Biochemist: The target is a bacterial DNA alkylation repair protein: MTDLTEACEFVSSSLAEVGDPVKAPQMQAYMKTEMPFYGVQKAGRTPIVRELVKRFPPADGDDYERLVLALWELPHREEKYVALAVARHFKNHIAPERLHLYQRLIVEAAWSAWWDLVDEVATKLIRPLVVGYPDDTWPTVDQWVDDDDMWLRRTAVICQIGAKDATDARRLFDFCAARAHEKDFFIRKAIGWALREYARVDPEAVADFINSHLEELSGLSYREASKHIQHLVDPR

The starting minibinder is: MSEKFKDIDLEEFLAQFEALFADDPRREEMLRILKEGIEIMEEGPNSEEANKALDEHDKLWDEIRKKLKELQ

Computed backbone of the complex, before any changes:
Amino acid sequence: MTDLTEACEFVSSSLAEVGDPVKAPQMQAYMKTEMPFYGVQKAGRTPIVRELVKRFPPADGDDYERLVLALWELPHREEKYVALAVARHFKNHIAPERLHLYQRLIVEAAWSAWWDLVDEVATKLIRPLVVGYPDDTWPTVDQWVDDDDMWLRRTAVICQIGAKDATDARRLFDFCAARAHEKDFFIRKAIGWALREYARVDPEAVADFINSHLEELSGLSYREASKHIQHLVDPR
Amino acid sequence: MSEKFKDIDLEEFLAQFEALFADDPRREEMLRILKEGIEIMEEGPNSEEANKALDEHDKLWDEIRKKLKELQ
């Protein structure tokens, strides 16, 4: 069992030690958030994360969940980045049993006011699950595409980015079609981004989808999705 | 985790981008490019002028992502 108090105290004190009290309020202001910052950028966090994972390896999956959540619950923005770095580090614990943890991280990431945390969970934690454990993962992600929380809907749309030939194209297209009606900028961008990336793998399948959904796709999604396959798509 | 999930609309997103570039003398031009690209994507015809504006929009978007990454 990992000593969570000691792990959290190590992270908090290490970040505070290298923190920049001049940068901290500037970073907070740039991100338009009430969440406090220590003023530590990635280069300052990297050695802290390296020592953390060496000193506090989780004993099992439950211990992994407790460690990630304990770090995530710390109040500063840099501690969120540390929690995600830990979650990604222990690849042997990235398994369908973690879906409830990752869902919580997605839903709570909105407190940071930016999609960067959501997209990291989606592409670095959820993608390995839909690719490696499709039967155990897709039933949950299928529910996310229709969830009231737009960040779960966005995650469903983008989680296969980077999967290349392992992409479940039928699900990708079904999810994009299911959310094509949304006016939300981040959903429209997600649809466009996911289709653009899959067009690198199967440009004709993506073009067929776009041409079949010209009336339904927003202008933003259409132009983003077709950026590199304009010669295959009909005008909108 | 019963805390209310915050939805970020486009107006809030643009305000955050304006803050990111508060010290950049191109800030007003950058905001114009971003807003024009969004409008073209939603309403605009497929023209050479529109496509040029969208290319400028994409370059600005990459610059925004790079700045965010530097702040992380």
């Amino acid at each position: 069992m990992t000593d969570l108090t000691e792990a959290c105290e190590f992270v908090s004190s290490s970040l505070a030690e290298v923190g920049d009290p001049v940068k901290a309020p500037q970073m907070q202001a740039y991100m338009k958030t009430e969440m406090p910052f220590y003023g530590v950028q990635k280069a300052g966090r990297t050695p802290i994360v390296r020592e953390l994972v060496k000193r506090f390896p989780p004993a099992d999956g439950d211990d992994y969940e407790r460690l990630v959540l304990a770090l995530w619950e710390l109040p500063h923005r840099e501690e969120k980045y540390v929690a995600l770095a830990v979650a990604r580090h222990f690849k042997n614990h990235i398994a369908p049993e973690r879906l409830h943890l990752y869902q919580r991280l997605i839903v709570e990431a909105a407190w940071s006011a930016w999609w960067d945390l959501v997209d990291e969970v989606a592409t670095k934690l959820i993608r390995p699950l839909v690719v490696g454990y499709p039967d155990d993962t897709w039933p949950t992600v299928d529910q996310w595409v229709d969830d009231d929380d737009m960040w779960l809907r966005r995650t469903a749309v983008i989680c296969q980015i980077g999967a290349k030939d392992a992409t479940d194209a039928r699900r990708l297209f079904d999810f994009c079609a299911a959310r094509a009606h949304e006016k939300d900028f981040f959903i429209r961008k997600a649809i466009g981004w996911a289709l653009r990336e899959y067009a690198r793998v199967d440009p004709e399948a993506v073009a067929d989808f776009i041409n079949s959904h010209l009336e339904e796709l927003s202008g933003l999604s259409y132009r983003e999705a077709s950026k590199h396959i304009q010669h295959l798509v009909d005008p909108r | 985790m019963s805390e209310k999930f915050k939805d970020i609309d486009l107006e809030e997103f643009l305000a955050q981008f304006e803050a990111l570039f508060a010290d950049d003398p191109r800030r007003e031009e950058m905001l114009r490019i971003l807003k024009e690209g969004i409008e073209i994507m939603e309403e605009g015809p497929n023209s050479e002028e529109a496509n040029k504006a969208l290319d400028e929009h994409d370059k600005l978007w990459d610059e925004i992502r790079k700045k965010l990454k530097e702040l992380q």

Structural biologist: All structures and binding effects here are computed predictions, not measurements.

Biochemist: Is tyrosine in place of the binder's Phe5 likely to strengthen binding?

Structural biologist: No, it is probably neutral, so the parent stays. Phe5 sits in a loop against the target's Val107, Ala110 and Asp149. Tyrosine adds a hydroxyl to that ring, but this mutant cannot be placed reliably, so its contacts are uncertain.

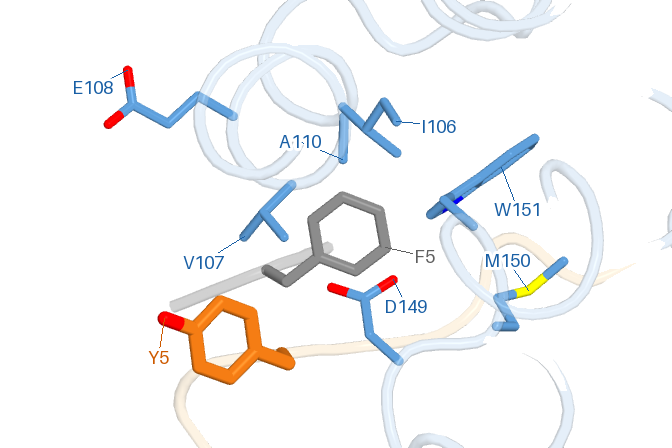
Tyrosine in place of Phe5, overlaid on the parent's pose near Val107, Ala110 and Asp149, with the old side chain gray, the new one orange and target residues blue. Each close-up shows one of several predicted models, with close polar atoms joined by dashes; only those that persist from model to model count as bonds in the text.

Biochemist: Does the mutant with glycine in place of Asp9 bind better or worse?

Structural biologist: Better, by prediction, and it becomes the parent. This loop aspartate makes no consistent contact, while glycine grazes the target's Asp184, Phe185 and Phe186. Removing a negative charge near Asp184, or freeing the backbone, may help the loop settle.

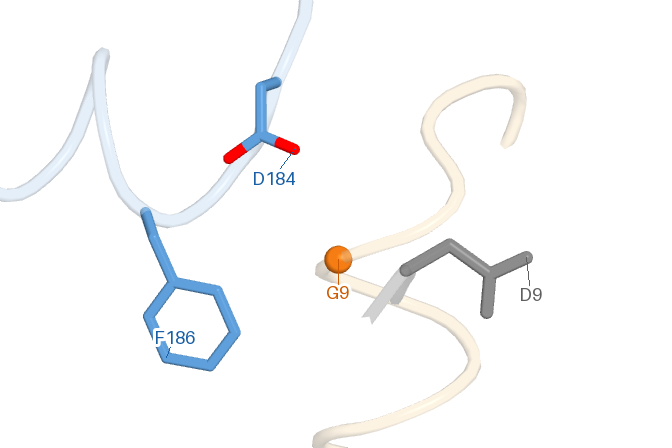
Glycine in place of Asp9, with the target's Asp184 and Phe186.

Biochemist: Does tyrosine in place of Met41 make the binder less effective?

Structural biologist: Yes, predicted binding falls, so we keep methionine. From helix 2, it rests on the target's Leu220 and Arg223, with a backbone hydrogen bond to Leu220. Tyrosine also reaches Gly219 but loses that bond, and the binder's Phe13 leaves the target's Phe185. The rigid ring may fit less well than a flexible chain.

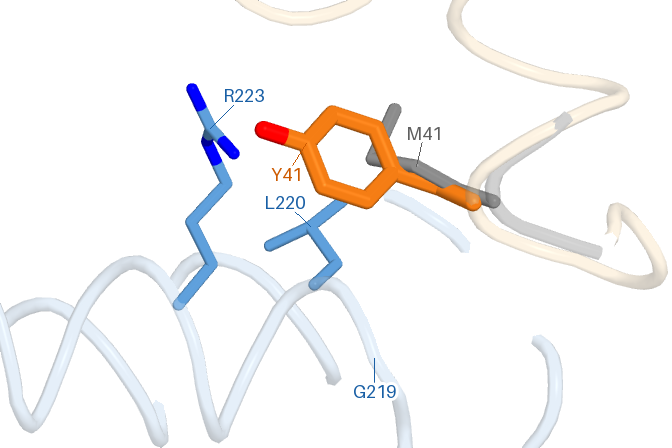
Tyrosine in place of Met41 beside Gly219, Leu220 and Arg223, with the parent overlaid on the new pose.

Biochemist: What happens with lysine in place of Glu42?

Structural biologist: Predicted binding decreases, and the parent stands. Glu42, in helix 2, forms a salt bridge with the target's Arg188 and touches Leu220. Reversing the charge would plausibly turn attraction into repulsion, though the mutant has no dependable pose to show it.

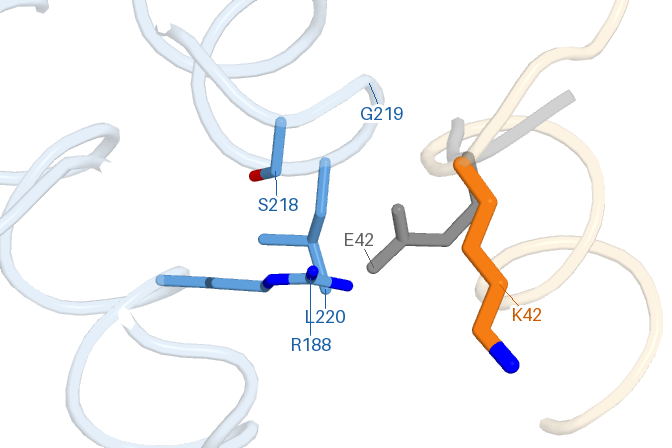
Lysine in place of Glu42, overlaid on the parent's pose near Arg188 and Leu220.

Biochemist: Is leucine in place of Glu42 likely to strengthen binding?

Structural biologist: No, it probably weakens it, so glutamate stays. Leucine only brushes Arg188, the binder shifts, and its Phe13 loses the target's Phe185. Since neutral and positive side chains both fare worse, I infer that the salt bridge matters.

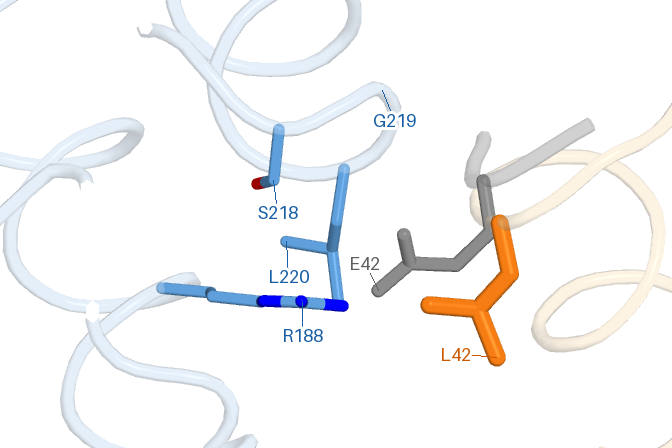
Leucine in place of Glu42, with the target's Arg188 and Leu220.

Biochemist: Is binding better or worse with leucine in place of Ala50?

Structural biologist: Neither; the prediction is about the same, and we keep alanine. In helix 3, it just reaches the target's Arg223, which leucine contacts more fully. Elsewhere, the binder's Ile64 gains contact with Trp115, while its Gln72 loses a hydrogen bond to Asp116. These changes may cancel.

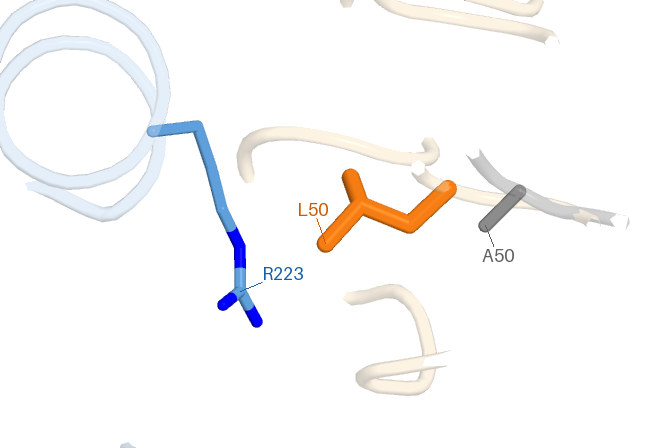
Leucine in place of Ala50, beside the target's Arg223.

Biochemist: Does tyrosine in place of Ala15 make the binder less effective?

Structural biologist: No, it is predicted to be equally effective, leaving the parent unchanged. Ala15, in helix 1, skims the target's Lys32, and tyrosine lies against it. Covering more of a flexible lysine may be worth little.

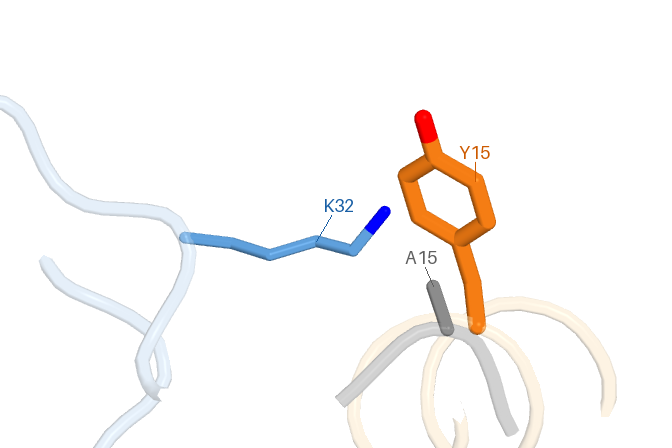
Tyrosine in place of Ala15, beside the target's Lys32.

Biochemist: What follows from lysine in place of Ile40?

Structural biologist: Predicted binding decreases, so isoleucine stays. This helix 2 residue lightly touches the target's Arg223, whereas lysine finds no lasting partner. The binder shifts, gaining contacts with Met31 and Ala113, but its Leu68 leaves Trp114 and its Glu70 loses a backbone hydrogen bond to Gln41. A positive charge near Arg223, or disturbed packing within the binder, could be responsible.

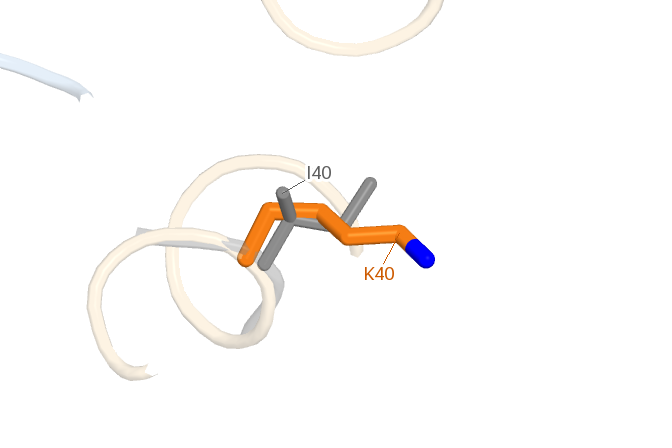
Lysine in place of Ile40, with the parent overlaid on the new pose and no target residue close enough to show.

Biochemist: Is glutamine in place of Glu3 likely to strengthen binding?

Structural biologist: No, it is probably neutral and is not carried forward. Glu3, in the opening loop, forms a salt bridge with the target's Lys183, which uncharged glutamine hardly reaches. That bridge seems dispensable, perhaps because the chain end is mobile.

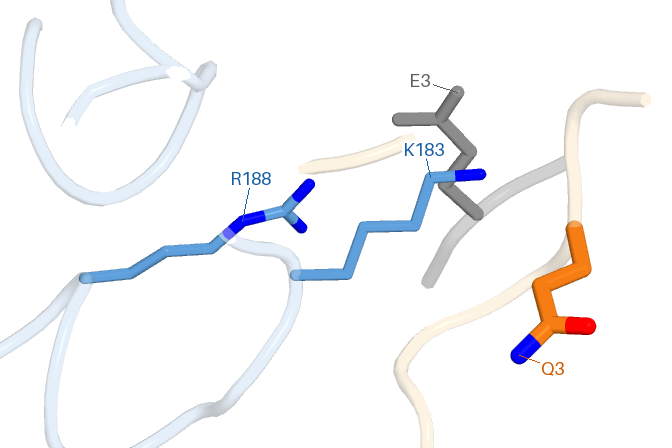
Glutamine in place of Glu3, with the target's Lys183 and Arg188.

Biochemist: Does the mutant with lysine in place of Gln16 bind better or worse?

Structural biologist: Predicted binding improves, making this the parent. Both residues lean from helix 1 onto the target's Trp114, and lysine's long, positively tipped chain may suit the aromatic ring. Elsewhere, the binder's Ala15 settles against Lys32 and its Glu42 hydrogen-bonds to the Gly219 backbone, though contacts with Tyr30 and Trp115 are lost. The benefit may be partly indirect.

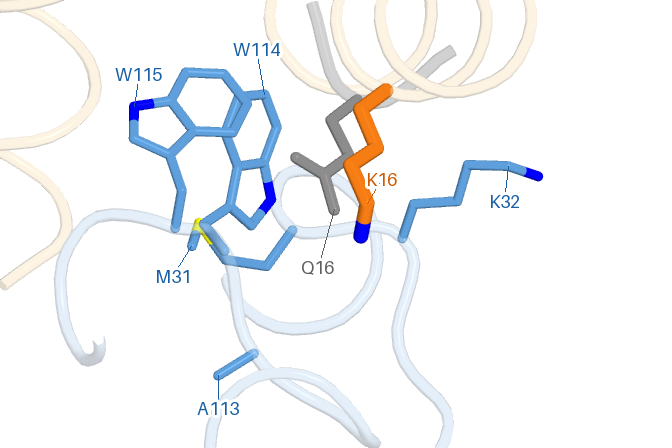
Lysine in place of Gln16, with the target's Lys32, Trp114 and Trp115.

Biochemist: Does threonine in place of Asp23 make the binder less effective?

Structural biologist: Yes, less effective by prediction, so we keep aspartate. From its loop, it touches and hydrogen-bonds to the target's Tyr30. Threonine holds no contact, and the backbone hydrogen bond between the binder's Leu20 and Tyr30 goes too. The carboxylate seems to secure this edge of the interface.

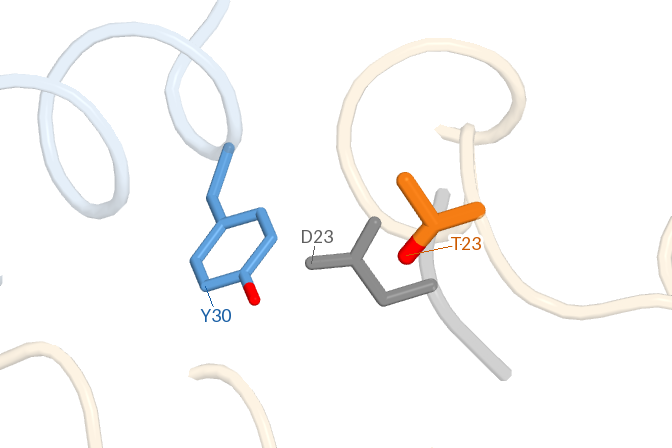
Threonine in place of Asp23, with the target's Tyr30.

Biochemist: What happens with phenylalanine in place of Trp61?

Structural biologist: Predicted binding increases greatly, and this becomes the parent. Either ring, on helix 3, meets the target's Phe185 and Lys189. With phenylalanine, however, the binder's Met41 and Gly44 gain backbone hydrogen bonds to Arg223, Ala50 presses against that arginine, and Asp58 is no longer close to the target's like-charged Glu224. The smaller ring may let the binder seat more snugly.

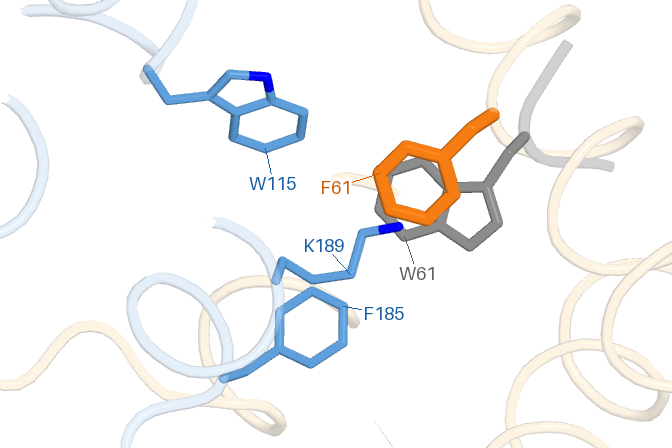
Phenylalanine in place of Trp61, with the target's Trp115, Phe185 and Lys189.

Biochemist: Is glutamate in place of Ala19 likely to strengthen binding?

Structural biologist: No, it probably weakens it sharply, so alanine stays. Both touch the target's Lys32 from helix 1, and glutamate adds a salt bridge. But the binder's Leu20 loses its backbone bond to Tyr30, Asp23 stops resting on Tyr30, and Leu71 leaves Met31. The larger, charged side chain may pry this patch apart.

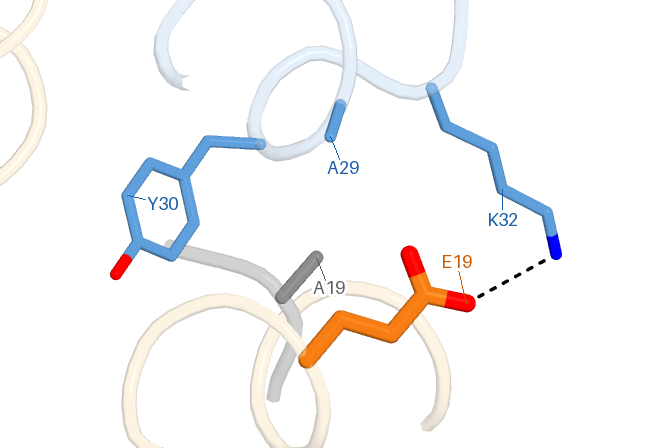
Glutamate in place of Ala19, with the target's Ala29, Tyr30 and Lys32.

Biochemist: Is binding better or worse with proline in place of Ile8?

Structural biologist: Neither; predicted binding is about the same, and the parent stands. Ile8 touches the target's Trp151 and Phe186 in the starting design, but has no regular partner in the current parent. Nor does proline, which may explain why this loop tolerates it.

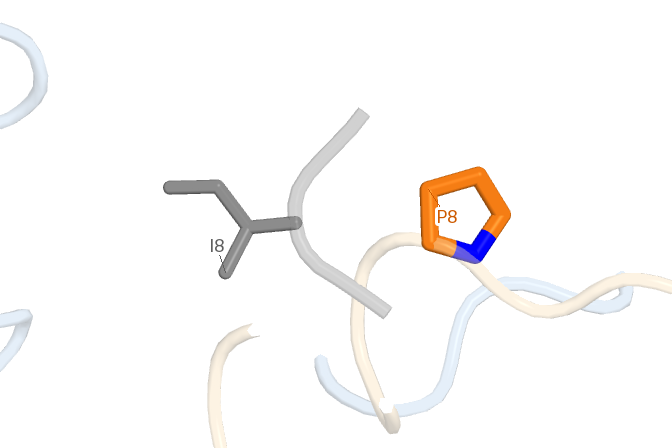
Proline in place of Ile8, with the parent overlaid on the new pose and no target residue close enough to show.

Biochemist: Does valine in place of Leu71 make the binder less effective?

Structural biologist: No, it is expected to be equally effective, so we retain leucine. At the end of helix 3, leucine covers the target's Met27, Tyr30 and Met31. The shorter valine misses Met27, but the binder's Gln72 gains contact with Met31 and a hydrogen bond to Tyr81, possibly compensating.

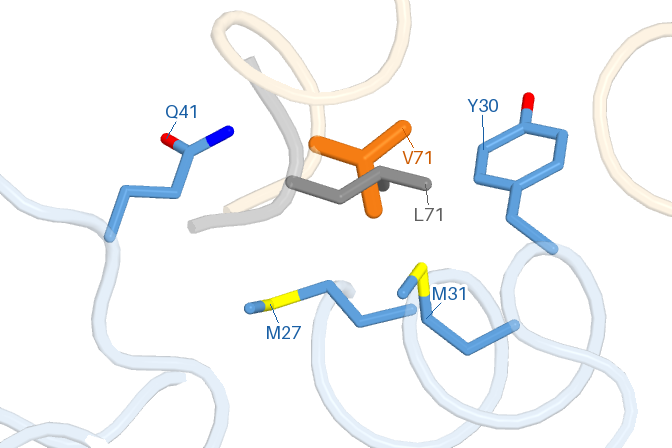
Valine in place of Leu71, with the target's Met27, Tyr30 and Met31.

Biochemist: Which design comes out best overall?

Structural biologist: The one with glycine in place of Asp9, lysine in place of Gln16 and phenylalanine in place of Trp61. Its interface is confidently modelled, and it is predicted to bind far better than the start: MSEKFKDIGLEEFLAKFEALFADDPRREEMLRILKEGIEIMEEGPNSEEANKALDEHDKLFDEIRKKLKELQ

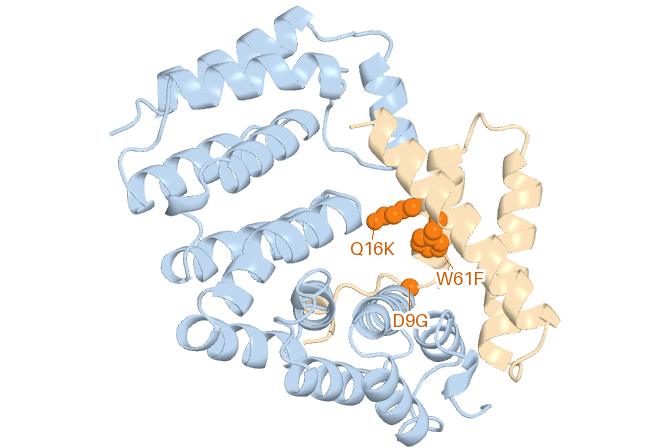
The final complex, with the target pale blue, the binder pale orange and the side chains that differ from the start as orange spheres.

Biochemist: What does this target want from a binder?

Structural biologist: The predictions favor hydrophobic cover for the target's Phe185, supplied by the binder's Leu10, Phe13, Ile38 and Phe61, with phenylalanine preferred over tryptophan at 61. The binder's Lys16, Leu20 and Leu68 cover Trp114, while flexible Met41 fits against Leu220 and Arg223.

They also favor well-placed acids on the binder: Glu42 for Arg188 and Asp23 for Tyr30. Its Asp55 and Asp58 pair with Lys227, and its Gln72 hydrogen-bonds to Lys42, Arg45 and Asp116, though no mutant tests those positions.

On the binder, the predictions favor keeping glycine at 9, alanine at 19 and isoleucine at 40. They count against tyrosine at 41, lysine at 40, losing the acid at 23 or 42, and a new salt bridge at 19 that comes at the expense of the contacts around the target's Tyr30.